The target is a bacterial haloacid dehalogenase.

Target sequence: MDQLRALIFDLDGVIIDTEALHAEAKRLTFERYGIAVPERLYTEFRGRSDLDMVEHVVRELAGGALSPAEVVGTKHDVFRTLHEKIAPVEGALEFIRLARRRFERLALATSATRENQAFAFEKFDLRPFFDVVVTSEDIRRTKPHPDPYLKAAEKLGLSPGACLVIEDSTNGILSARAAGCAVAAITTSFSRDELRDARADMMVDSFPELASLLAIDAGGPA

Starting minibinder: MYELLMELKEAIRRGDSEEELGEMLAEIFEVYFIEVGTSRDELAELLGYIFSEEELERIYKVMKNHHEELPGGMDEEKIDSFMENAFEYKKRR

Modelled complex:
Amino acid sequence: MDQLRALIFDLDGVIIDTEALHAEAKRLTFERYGIAVPERLYTEFRGRSDLDMVEHVVRELAGGALSPAEVVGTKHDVFRTLHEKIAPVEGALEFIRLARRRFERLALATSATRENQAFAFEKFDLRPFFDVVVTSEDIRRTKPHPDPYLKAAEKLGLSPGACLVIEDSTNGILSARAAGCAVAAITTSFSRDELRDARADMMVDSFPELASLLAIDAGGPA
Amino acid sequence: MYELLMELKEAIRRGDSEEELGEMLAEIFEVYFIEVGTSRDELAELLGYIFSEEELERIYKVMKNHHEELPGGMDEEKIDSFMENAFEYKKRR
């Protein structure tokens, strides 16, 4: 903790609750196909690929009569209409404000495009808080390869060992570990059980819990 | 958006030129990466699901030969990584 000089945030599932919009897009899509999908499946498949969930749904609830790839295509069409409705993960914006005062540097490393990252940052006034932004255009190999977090540490001018990555996914945790960063997992997209084998250094269920572990909640000296 | 992928699949089957396939891939990447914001991994998974190994090899060749025209910052190294993922997803299927 005391040797950490920077935080590196993932965007989707960490700062922005894109899972909720993906779930809404899937609900609308399945409704168009007349498929009644129990709410438990949205929870079960949260954070997994659209294709994984759609294959399961088509096989188990529609008798295998639909093309999963076509249904995913419809989901993408629907999602295009919902994109402006993105919302922050609960507690993320307040956590970023606290972290700005406590850490020398904040960085974003995201698989999102520059356009989508910039849209989110403008909507939530996040640009002033981040010293470095790494987007898909800057990254040669995607997670779980270390490339995103190595690029972020490089642009911060810090060793990876001085950086704490905040991640919500197995591939992201593996990527950060492969880069040599410390990793805090947040269970916004996956359960503790699902993330266990990726071996993050910390695991939290909320940003207030993370702020407490890092001693950056309301009383901490900078 | 499925239609764009099916049009590409049919164009490959017909033996359409690399130039035509490159234009179709540029449109696919514009829609998926820029308009929708689909991740490279998710599109790679979808390609691995839809296209045969032979079709993926054709796509890969076209991407390499036309990479300067592809949206989403797809240089040769990113194309290699993207297509490695697509082939890996194909193997799992």

All structures and binding effects described here are computed predictions, not experimental findings.

## Trial 1: Tyr49→Arg and Glu77→His

The binder's Tyr49 lies against the target's Leu51, Glu55, Pro68 and Ala69, while Glu77 forms a salt bridge with target Arg140. With both replaced, predicted affinity falls sharply. No reliable complex emerges, and neither mutation can be blamed alone.

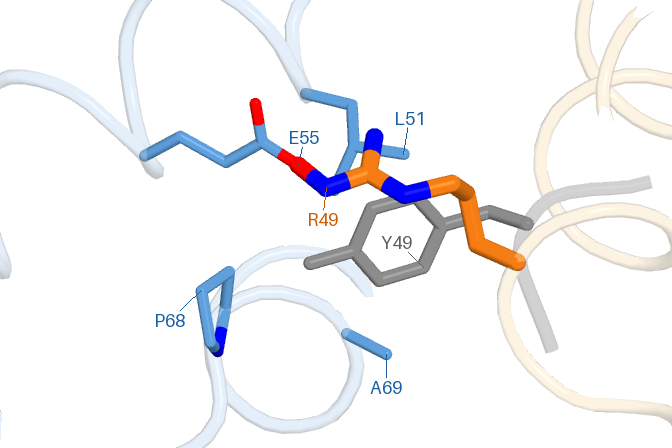
Tyr49→Arg, with the old side chain gray, the new one orange, and target Leu51, Glu55, Pro68 and Ala69 blue. Only one of the repeated predictions is pictured each time, with dashes for its possible hydrogen bonds; a bond that most other predictions lack is treated as absent in the text.

## Trial 2: Glu77→Asp and Asn85→Gln

In binder helix 5, Glu77 pairs with target Arg140 and Asn85 grazes target Thr142. Together the mutations are predicted to boost binding, and both enter the parent. Asp77 touches Arg140 without the salt bridge, while the longer Gln85 hydrogen-bonds to Thr142. That bond may outweigh the loss, though the two effects are not separated.

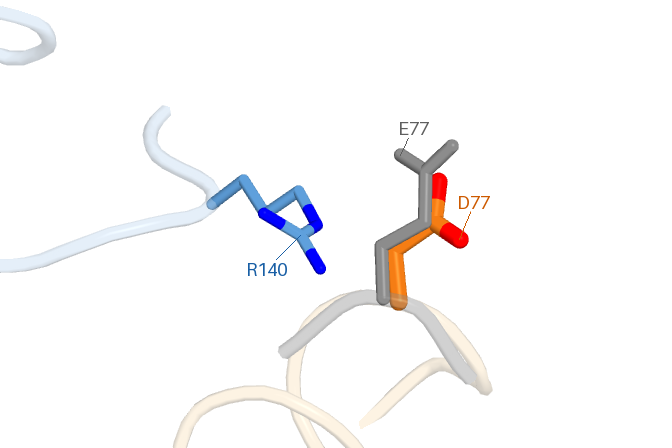
Glu77→Asp beside target Arg140.

## Trial 3: Thr38→Ile

Thr38, in a binder loop, scarcely reaches target His76. Isoleucine ranks better and is carried forward. It rests against His76, probably because a larger, nonpolar side chain covers the ring more fully.

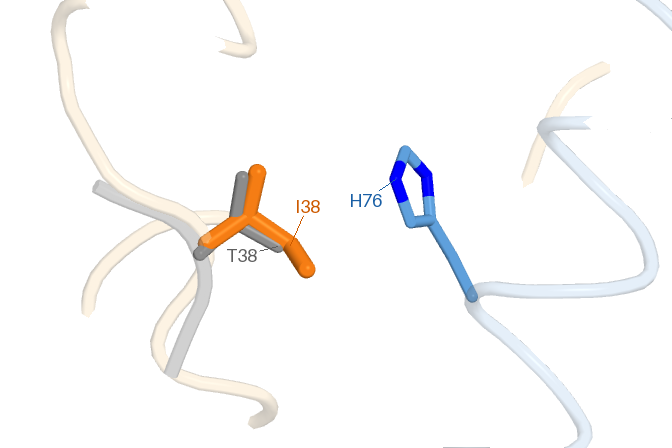
Thr38→Ile beside target His76.

## Trial 4: Glu45→Lys and Lys78→Gln

Glu45, in binder helix 3, hydrogen-bonds to target Ser49 and touches Leu51, near the like-charged Asp52; binder Lys78 leans on target Arg140. Predicted affinity is far lower than the parent's. Lys45 touches Ser49 without bonding, and Gln78 gains a bond to the backbone of target Ile139. Losing the glutamate's contacts may be the cost, but either mutation could contribute.

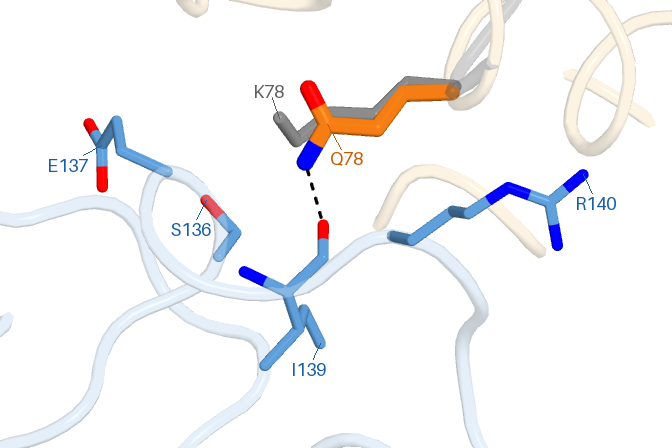
Lys78→Gln with target Ser136, Glu137, Ile139 and Arg140.

## Trial 5: Ser81→Phe

Ser81, in binder helix 5, only brushes the target's Arg140 and Arg141. Predicted affinity rises with phenylalanine, which joins the parent. The ring spreads over target Arg141, Thr142 and His145, plausibly burying loop surface that serine cannot reach. The backbones of binder Phe33 and Ile34 also gain hydrogen bonds to target Asn116.

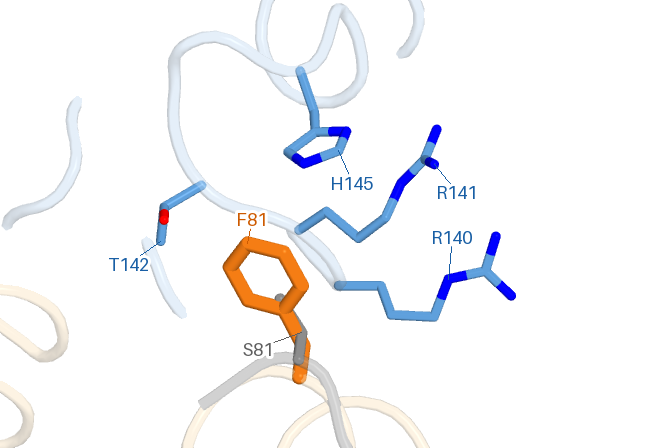
Ser81→Phe with target Arg140, Arg141, Thr142 and His145.

## Trial 6: Glu45→Asp

This mutation keeps the charge but shortens the binder side chain that meets target Ser49 and Leu51. It is expected to hurt binding. Asp45 loses the Ser49 bond and hardly contacts Leu51, suggesting that reach matters here.

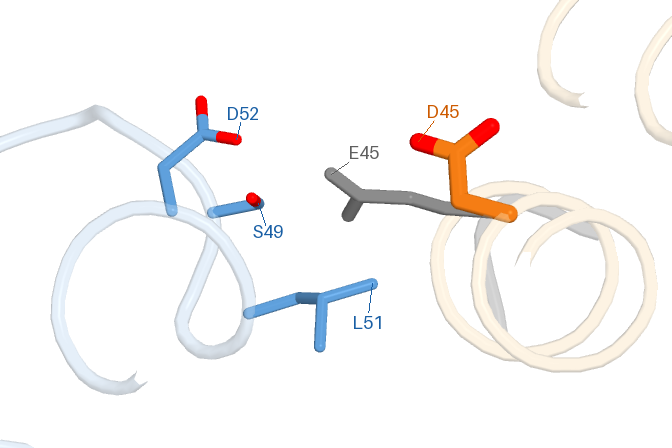
Glu45→Asp with target Ser49, Leu51 and Asp52.

## Trial 7: Val36→Leu and Ile38→Ser

Val36, in binder helix 2, sits against target Arg80, and Ile38 against target His76. The variant ranks far worse than the parent. Leu36 touches more of the target (His76, Phe79 and Arg80), but Ser38 makes no lasting contact. Loss of the isoleucine's packing is a likely cause, although leucine may share the blame.

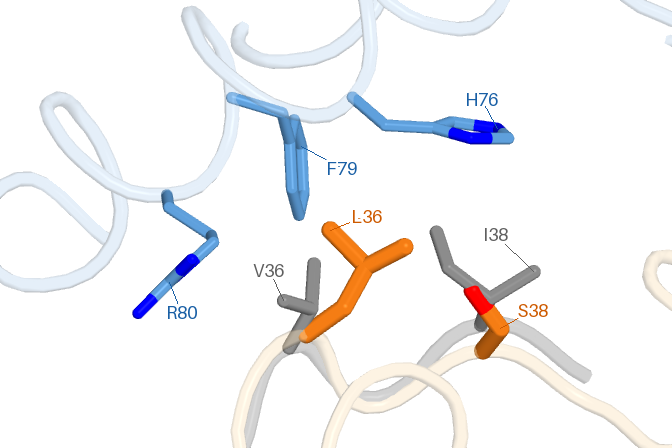
Val36→Leu and Ile38→Ser with target His76, Phe79 and Arg80.

## Trial 8: Val36→Gln

A longer, polar side chain replaces the binder valine that rests on target Arg80. The mutation is predicted to diminish binding. Gln36 still touches Arg80, so that contact offers no explanation. Nearby, binder Phe33 loses its bond to target Asn116 and Ile34 leaves target Thr113, perhaps reflecting a poorer seating of helix 2.

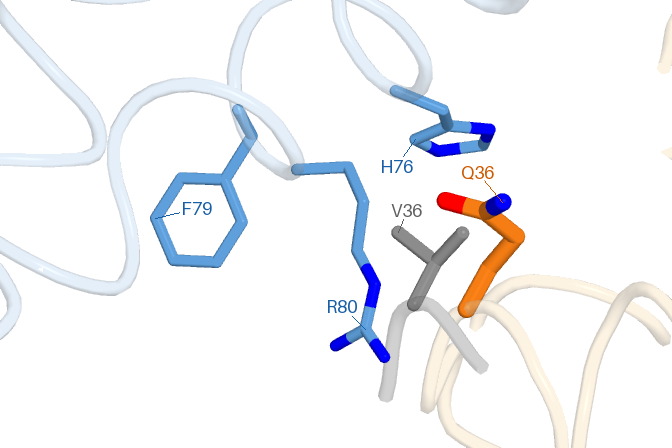
Val36→Gln with target His76, Phe79 and Arg80.

## Trial 9: Ile38→Arg

The binder's nonpolar contact with target His76 is exchanged for a long, positive side chain. Predicted affinity falls steeply. Arg38 forms salt bridges with target Glu19 and Asp50 and touches His22, but also approaches the target's Lys26 and Lys75. Repulsion and the lost His76 packing probably outweigh the new ion pairs.

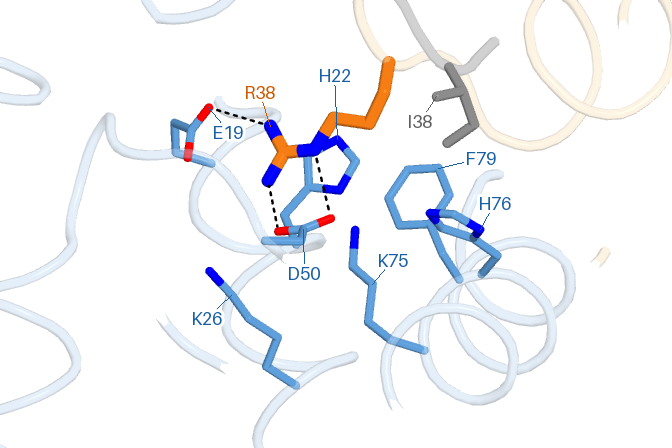
Ile38→Arg among target Glu19, His22, Lys26, Asp50, Lys75 and His76.

## Trial 10: Met1→Tyr

The binder's first residue lies on target His76 and Asp77, with a backbone hydrogen bond to the latter. Tyrosine ranks far worse. It keeps the Asp77 contacts and adds a bond to target Arg80, but leaves His76. Flexible methionine may fit against that histidine better than a rigid ring can.

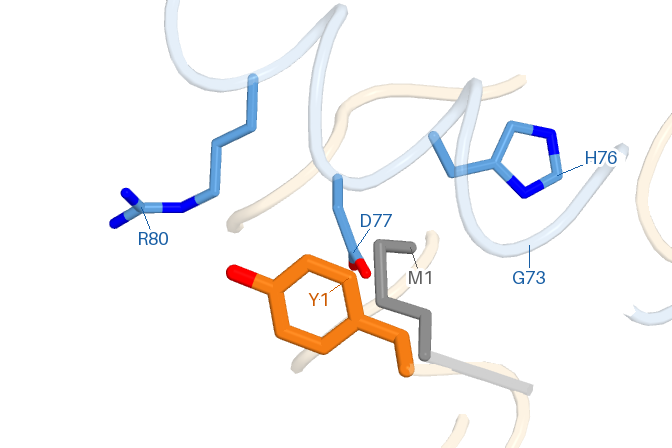
Met1→Tyr with target Gly73, His76, Asp77 and Arg80.

## Trial 11: Tyr49→Leu

From binder helix 3, Tyr49 spans target Leu51, Glu55, Pro68 and Ala69. Leucine is expected to hurt binding greatly. It retains only Leu51 and Ala69, which suggests that this patch needs the breadth of the tyrosine ring and that hydrophobicity alone is not enough.

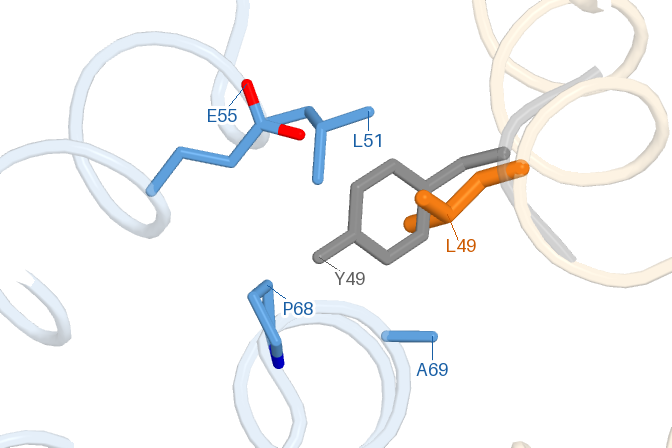
Tyr49→Leu with target Leu51, Glu55, Pro68 and Ala69.

## Trial 12: Gln85→Tyr

The amide of binder Gln85 hydrogen-bonds to target Thr142. With tyrosine in its place, predicted affinity is lower. Tyr85 finds no stable partner, presumably because its stiff ring cannot put a polar group where glutamine does.

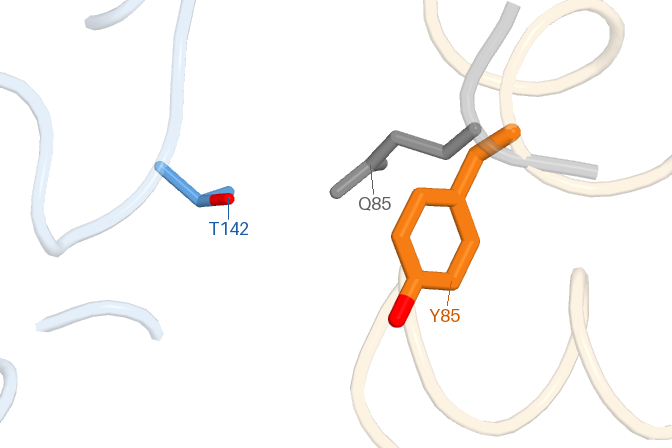
Gln85→Tyr beside target Thr142.

## Trial 13: Arg40→Phe

Arg40, in binder helix 3, hydrogen-bonds to the backbone of target Ile139 and Arg140. Phenylalanine is predicted to diminish binding severely. It cannot donate such bonds and makes no persistent contact, and neighboring binder Asp41 loses its hold on target Thr142. The arginine therefore appears to anchor the binder to this loop.

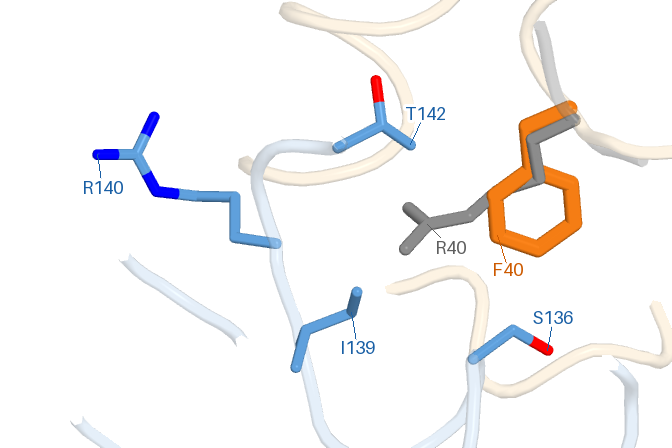
Arg40→Phe with target Ser136, Ile139, Arg140 and Thr142.

## Trial 14: Val36→Ala and Glu42→Lys

Binder Val36 contacts target Arg80, while binder Glu42 hydrogen-bonds to target His76 near the acidic Asp50. This pair of mutations ranks far worse than the parent. No dependable binding mode is found, so contacts cannot show whether the smaller side chain or the reversed charge is responsible.

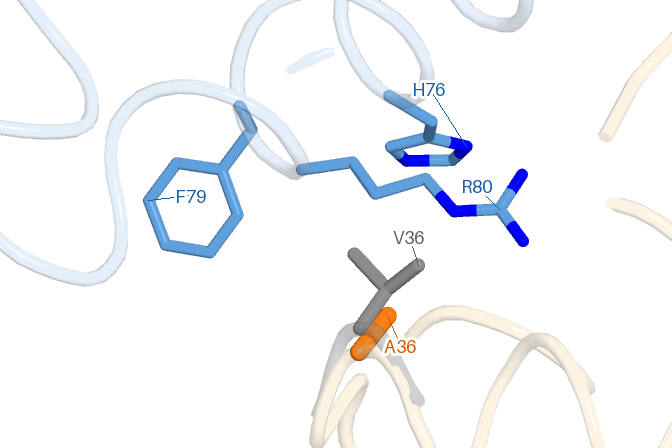
Val36→Ala, overlaid on the parent's pose, with target His76, Phe79 and Arg80.

## Trial 15: Arg93→His

The binder's C-terminal Arg93 touches target Leu51 and forms salt bridges with Asp52 and Glu55. Predicted affinity is essentially unchanged by histidine, and the parent is retained. His93 has no regular contact with the target, so those bridges seem to add little, perhaps because chain ends tend to be mobile and well solvated.

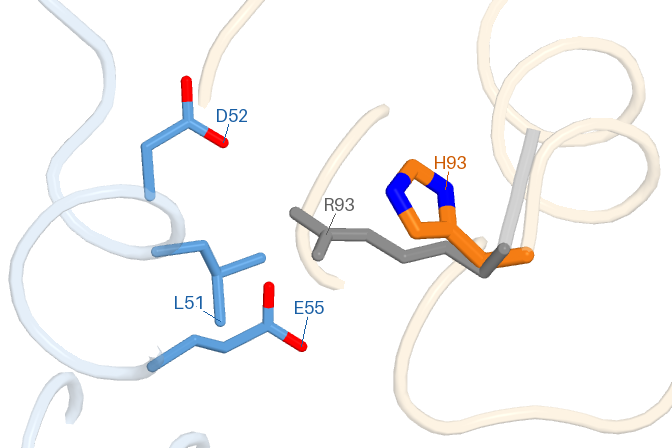
Arg93→His with target Leu51, Asp52 and Glu55.

## What the target favors

The best design carries Thr38→Ile, Glu77→Asp, Ser81→Phe and Asn85→Gln. It ranks far better than the start, and its interface is modelled with confidence.

Final sequence: MYELLMELKEAIRRGDSEEELGEMLAEIFEVYFIEVGISRDELAELLGYIFSEEELERIYKVMKNHHEELPGGMDEDKIDFFMEQAFEYKKRR

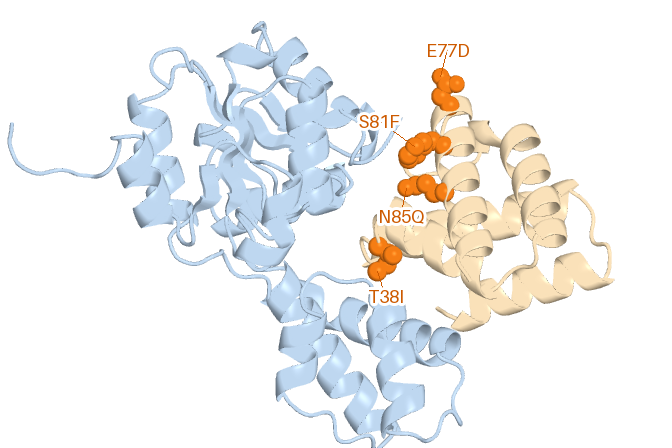
The final complex, with the target pale blue, the binder pale orange and the mutated side chains as orange spheres.

Around the target's His76 and Arg80, the predictions favor nonpolar binder residues: Met1, Val36 and Ile38. Near target Leu51, they prefer the broad ring of binder Tyr49 and a glutamate at position 45, long enough to reach target Ser49. Along the target loop from Ile139 to His145, they favor hydrogen bonds from binder Arg40 and Gln85, together with aromatic packing from Phe81. Binder position 93 appears more tolerant.

The predictions disfavor shortening residues 45 or 49, placing glutamine at 36 or arginine at 38, and introducing aromatic rings at 1, 40 or 85. In these models, a new salt bridge or hydrogen bond does not make up for giving up packing against target His76.